# A nanobody against an Lrp-like regulator from Snodgrassella

Let's start with a 120-residue nanobody and its target, a putative Lrp-like transcriptional regulator from Snodgrassella, or possibly one domain of it.

The target: MIERFTVAEHYPSEQFITIYMDNSRFAEFEQLVSSFAAVQAIYKITGDGCYFIHASFAVQELEQFLQQITLYARYKVNHSLRKVL

The starting nanobody: QVQLQESGGGLVQPGGSLRLSCAASGSIYSIFLMGWYRQTPGNQRELVATITSDGRKNYADSLKGRFTISRENAENTVYLQMNSLKPEDTAIYYCKYVDSRGDLALIGYWGQGTQVTVSS

Predicted structure:
């Protein structure tokens, strides 16, 4: 029996958040985002947006996070539906 | 890969003190931020304190004044001084290290955690 499969298969969805900065407070933004436990990685990106955030917030935690970052940026949230690999 | 080694946890009476330490080693590019978080069963990990590479500190509002975060500039080590401990401080304390990977990404790494138990 492999109990770990059951726990892993019922995780909340992960989020992939594209960030569009509205001001030049990049260092403050990076520090704020990095302080959230659910944030796994922040990438500086080319093309669409300024940053790409990989996170695993619970629903209410995500709402609080998004409220705080509106001081710096607009955003687009993509939720994972199922982890394939 | 980055490895984090926490130490300093244990059992302590209410009103007591503990000092946690966390040493980061391995393939480190540039420290962006280090911090302490704690978790009780059934709850999300919550922020305790963070410190940036240039020494700026941030604390959870409820813990201000009792806990102090610090780091050794010449070493990749962060400390949490915990004073006036209360039973509600009982938790697993996790160290987090955020590495700046060549100006392209900030990547978070976690320690395995150290138990702090405050009971009479």

Numbering runs sequentially along each chain, with no antibody scheme. Every structure and outcome here is a model's prediction, plausible but untested by experiment.

The nanobody covers a helix, a loop and a strand. Phe32 in CDR1, Thr52 and Arg56 in CDR2, and Val98 in CDR3 meet the target's helix around Glu30, Gln31 and Ser34. The binder's Lys96 hydrogen-bonds to the backbone where that helix runs into the loop, with framework residues Tyr37 and Trp110 against the target's Ala37. CDR3 residues 104 to 108 pair, backbone to backbone, with the target's strand from Gln40 to Lys44.

Each trial mutates the nanobody and is compared with the baseline, the best design so far.

## The helix face and the strand beside it

Trial 1, F32S/V98H, is predicted to be harmful. In the baseline, Phe32 spreads over the target's Glu30, Gln31 and Ser34, and Val98 also touches Ser34. The variant has no reliable placement on the target. Serine is probably too small to replace the ring, and histidine may crowd the valine's space.

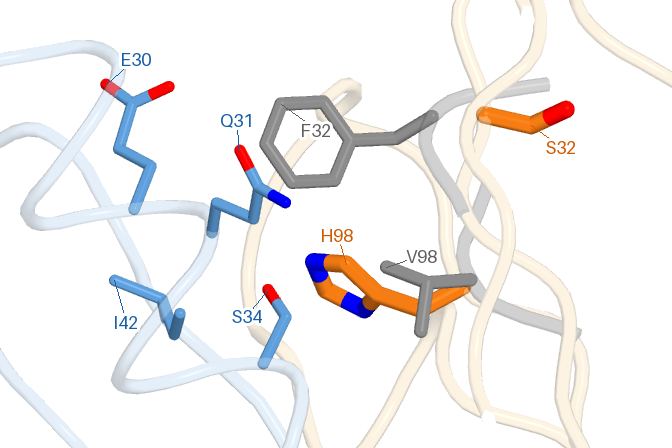
F32S/V98H laid onto the earlier pose near Glu30, Gln31 and Ser34, with old side chains gray, new ones orange and target residues blue. Only one of the repeated predictions is pictured each time, with dashes for its possible hydrogen bonds; the text goes by what most predictions agree on, which may be fewer bonds.

With L33V/A105I, trial 2 is predicted to bind more weakly. Leu33 only grazes the target's helix, while Ala105 rests against the target's Tyr43. The model cannot settle on a complex afterwards, so we can only guess that isoleucine is too bulky there, or that shortening Leu33 disturbs CDR1.

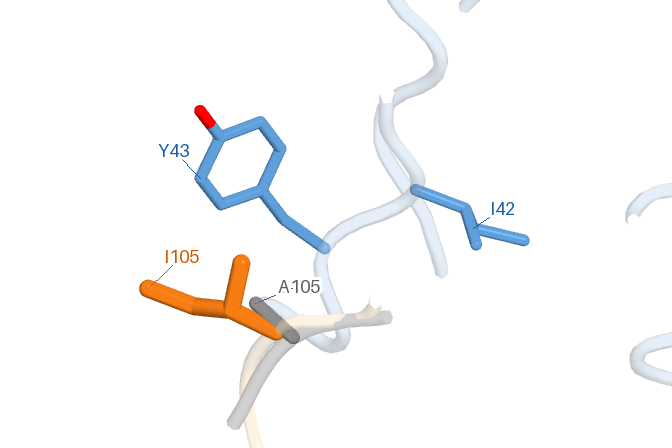
A105I beside the target's Ile42 and Tyr43.

Trial 3 brings L104V/I107F, and the prediction is weaker binding. Leu104 pairs its backbone with the target's Lys44, and Ile107 leans on Tyr43. No dependable pose emerges for the variant, and the earlier contacts don't tell us which mutation is responsible.

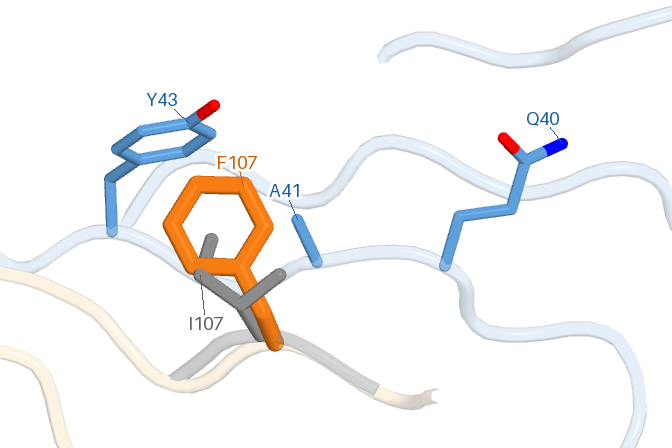
I107F near the target's Gln40, Ala41 and Tyr43.

In trial 4, R56T/S100R is predicted to be helpful, and both mutations enter the baseline. Thr56 gives up the arginine's hydrogen bond to the target's Gln31. Meanwhile position 100, which had no lasting contact as serine, forms a salt bridge with the target's Glu30. Pairing that acid with a long, positive side chain plausibly outweighs the lost bond, though neither mutation is tested alone.

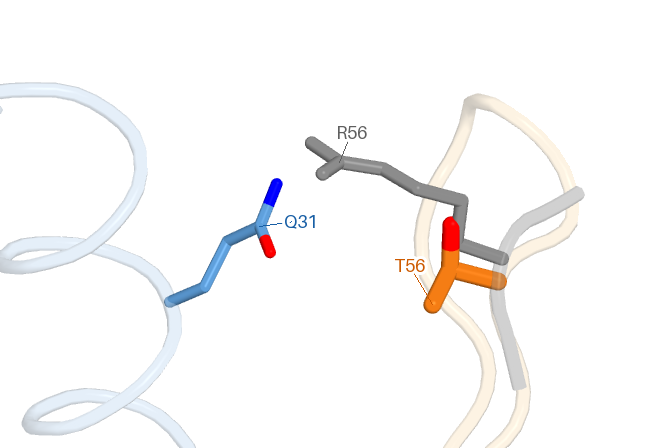
R56T near the target's Gln31.

Trial 5, L104T/G108A, is predicted to bind more tightly, so we carry both forward. Thr104 keeps the backbone bond to the target's Lys44. Ala108 keeps the one to Gln40 and adds packing against that residue, although the binder's Lys96 lets go of the target's Val39. Threonine suits strands and alanine is less flexible than glycine, so the pair may steady this stretch of CDR3.

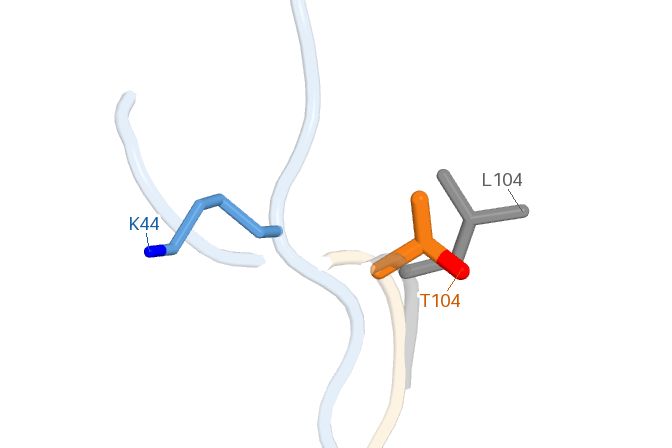
L104T beside the target's Lys44.

## The end of the helix and its neighbours

For trial 6 we have K96R/T104I/L106I, predicted to be very harmful. Arg96 keeps the lysine's bonds to the target's backbone at Ser34 and Phe36, reaches Val39 and touches Ala37. Both isoleucines preserve the earlier contacts. Elsewhere, the binder's Tyr37 and Val98 lose their packing on the target's Ser35 and Ser34, respectively. The new shapes may shift the nanobody against the helix.

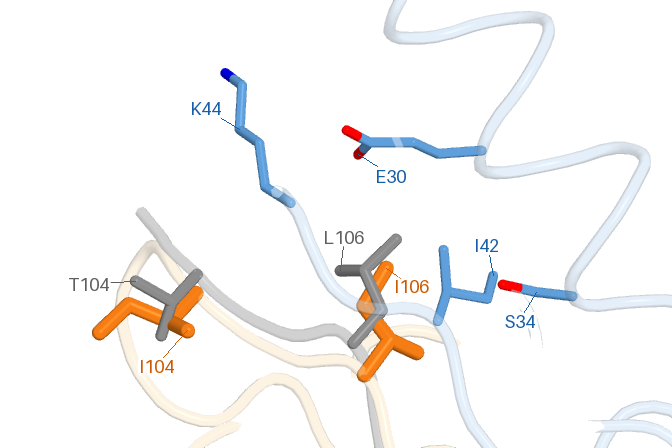
L106I and T104I with the target's Glu30, Ser34, Ile42 and Lys44.

Much weaker binding is predicted for trial 7, T52D/K96G, which yields no trustworthy complex. Lys96 offers a positive charge to backbone carbonyls at the end of the target's helix, a natural home for one, and glycine has nothing to offer them. Aspartate also puts a negative charge where Thr52 lay against the target's Gln31, close to Glu30.

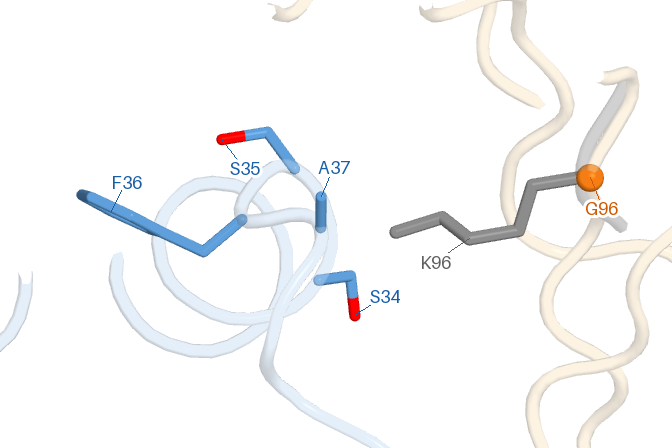
K96G laid onto the earlier pose, by the target's Ser34, Ser35, Phe36 and Ala37.

Trial 8 combines F32H/T52Y/A108Y and is predicted to do serious harm. A smaller, more polar ring replaces Phe32 on the target's helix, while large tyrosines replace the compact residues touching the target's Gln31 and Gln40. The model finds no convincing arrangement. Crowding is a reasonable suspicion, but we cannot locate it.

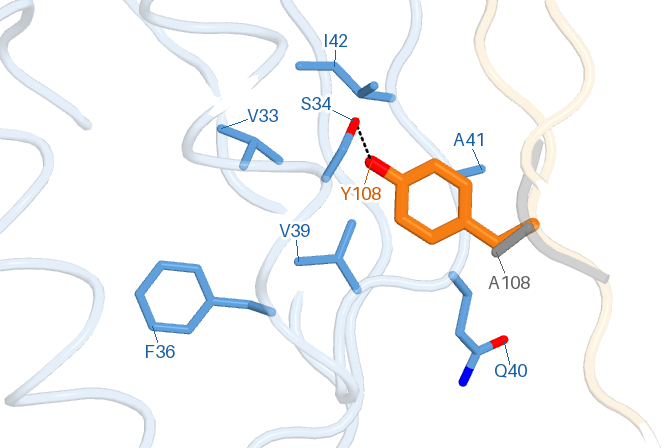
A108Y near the target's Val39, Gln40, Ala41 and Ile42.

T52Y/K96L/T104N, our trial 9, is predicted to bind far more weakly. Its position on the target is unresolved. Leucine cannot donate the lysine's hydrogen bonds, tyrosine again adds bulk by the target's Gln31, and asparagine is less inclined than threonine to form a strand opposite Lys44. Any of these could contribute.

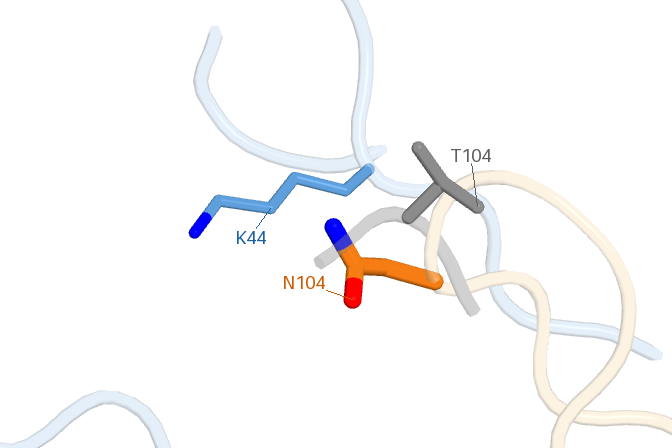
T104N beside the target's Lys44.

## Around the target's Gln31 and Tyr43

Trial 10, F32Y/D54E, is predicted to be harmless, with no real gain, so the baseline stays. Tyr32 covers the same helix residues as phenylalanine and adds a hydrogen bond to the target's Gln31 backbone. Position 54 in CDR2 loses its faint touch on Gln31. The binder's Leu33 and Val98 come off the target's Ser34, and Arg100 loses its salt bridge. Gains and losses may simply cancel.

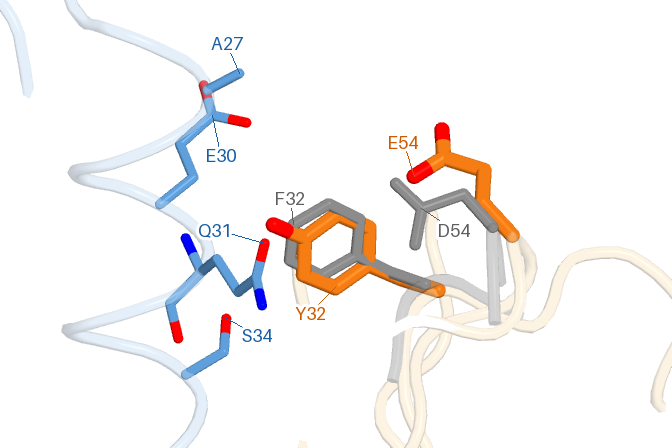
F32Y/D54E with the target's Glu30, Gln31 and Ser34.

In trial 11, K96R/I107Y leaves predicted binding about the same and is not kept. Arg96 extends the backbone bonding to the target's Val39, and Tyr107 touches Ala41 as well as Tyr43. So arginine can be accommodated at 96, which turns suspicion in trial 6 toward the isoleucines or the combination. A ring also fits at 107, so bulk alone is a poor explanation for trial 3.

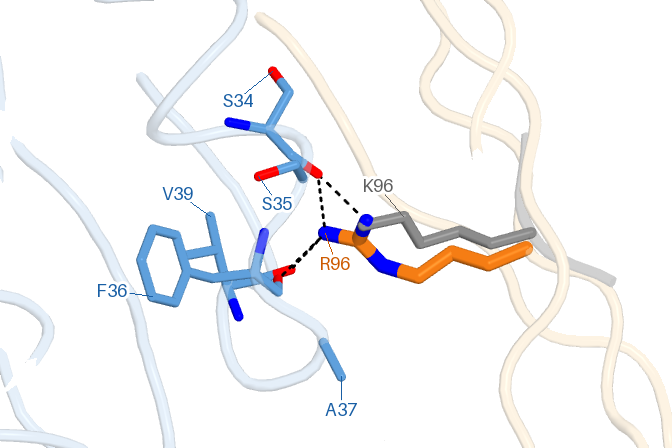
K96R by the target's Ser34, Phe36, Ala37 and Val39.

Now trial 12, F32I/T52S, where predicted binding falls sharply. Ile32 makes a backbone hydrogen bond to the target's Gln31 but loses the ring's broad packing, and Ser52 hardly reaches Gln31. The binder's Leu33 picks up the target's Ser35, while Ala108 loses its backbone bond to Gln40. Thinner coverage of the helix may unsettle the strand pairing too.

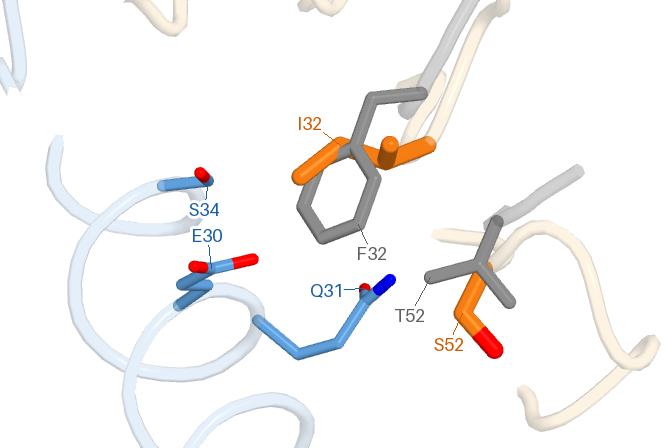
F32I/T52S against the target's Glu30, Gln31 and Ser34.

## The CDR loops, from rim to centre

Trial 13 introduces Y29G/K57I/D99I, one mutation in each CDR. It is predicted to be helpful and becomes the baseline. None of these positions holds a steady contact with the target before or after, so direct contacts don't explain the gain. An effect on loop shape is possible.

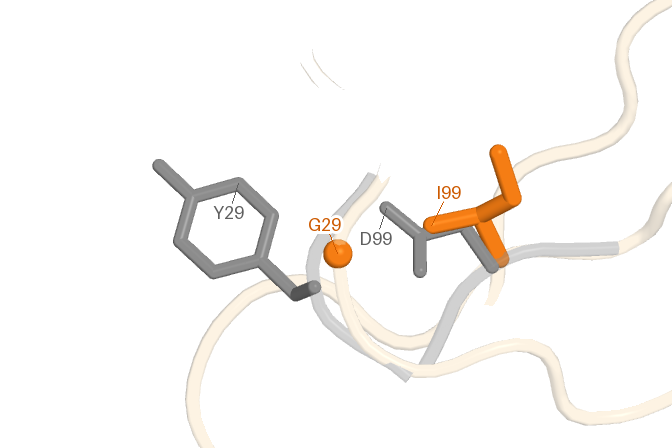
Y29G and D99I, with no target residue close enough to draw.

For K96S/A105M, trial 14, the model predicts a large loss of binding and cannot place the nanobody with confidence. Serine is probably too short to reach the target's backbone at Ser34 and Phe36, and methionine may overfill the alanine's spot against Tyr43. Every variant lacking a positive side chain at 96 has fared badly, though always alongside other mutations.

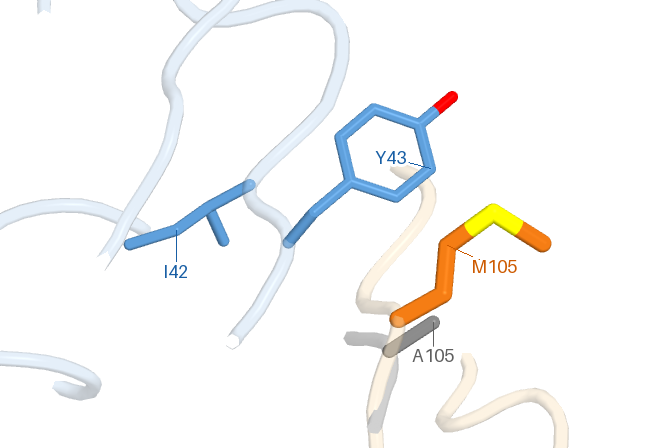
A105M beside the target's Ile42 and Tyr43.

Trial 15, D54G/L106I, is predicted to be strongly harmful. In this baseline Asp54 hydrogen-bonds to the target's Gln31, and glycine removes that bond. Leu106 spans the target's helix and strand, touching Glu30 and Ile42. Isoleucine retains Glu30 and the backbone bond but loses the packing on Ile42. Both variants carrying L106I do poorly, hinting that branching near the backbone fits badly here.

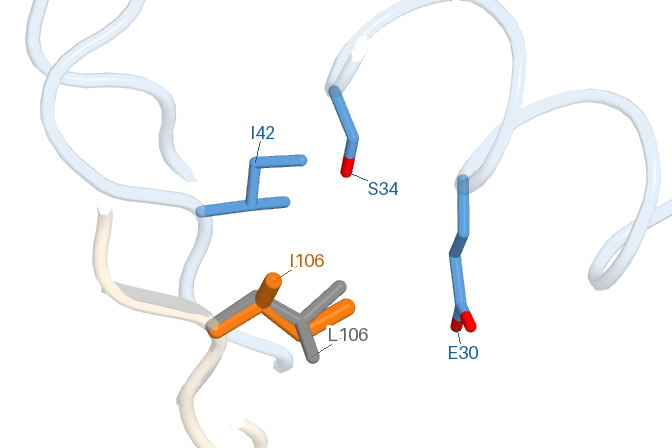
L106I with the target's Glu30, Ser34 and Ile42.

With trial 16, F32R/T50A, predicted binding is far weaker. Arg32 forms a salt bridge with the target's Glu30, but the ring's packing disappears, as does Arg100's bridge to the same acid. Ala50 in CDR2 drops the threonine's contact with the target's Ser35, which the binder's Leu33 now touches. Apparently the design swaps one salt bridge for another and pays in packing.

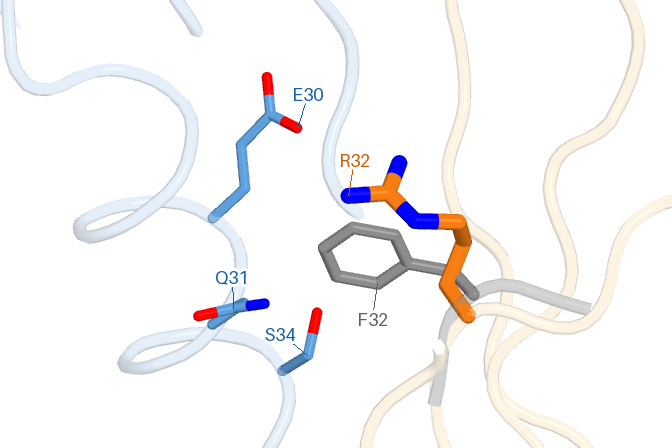
F32R facing the target's Glu30, Gln31 and Ser34.

Trial 17, T52I/A108V, is predicted to bind much more weakly. Ile52 still lies against the target's Gln31, and Val108 keeps both the backbone bond and the packing at Gln40. The contacts don't account for the drop, though both side chains are larger and may strain a close fit.

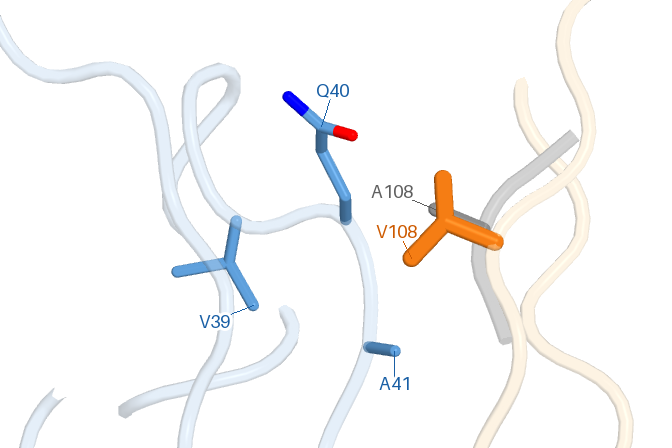
A108V by the target's Val39, Gln40 and Ala41.

## The whole interface

The best design comes from trial 13 and carries Y29G/R56T/K57I/D99I/S100R/L104T/G108A. It is predicted to bind far more tightly than the start, with moderate confidence in the modelled interface.

Its sequence: QVQLQESGGGLVQPGGSLRLSCAASGSIGSIFLMGWYRQTPGNQRELVATITSDGTINYADSLKGRFTISRENAENTVYLQMNSLKPEDTAIYYCKYVIRRGDTALIAYWGQGTQVTVSS

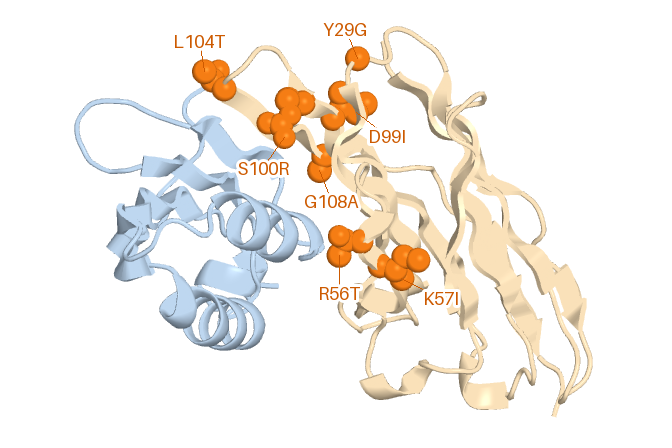
The final complex, with the target pale blue, the binder pale orange and side chains that differ from the start as orange spheres.

So what does this target want? Mutations always came in groups, so these preferences are inferences.

On the helix, the predictions favor a broad ring at binder position 32, phenylalanine or tyrosine, over the target's Glu30, Gln31 and Ser34. They favor keeping Thr50, Thr52, Asp54 and Val98 around it. Arg100 is a suitable partner for the target's Glu30, although one variant holds level without that bridge. At the helix's end they favor a long, positive side chain at 96, lysine or arginine, with Tyr37 and Trp110 alongside.

Along the target's strand, they favor intact backbone pairing, with threonine at binder position 104, alanine at 105 and 108, and leucine at 106. Position 107 accepts isoleucine or, alongside Arg96, tyrosine.

They argue against losing the six-membered ring at 32 or the charge at 96, replacing Thr52, putting isoleucine at 106, or going beyond alanine in size at 105 and 108.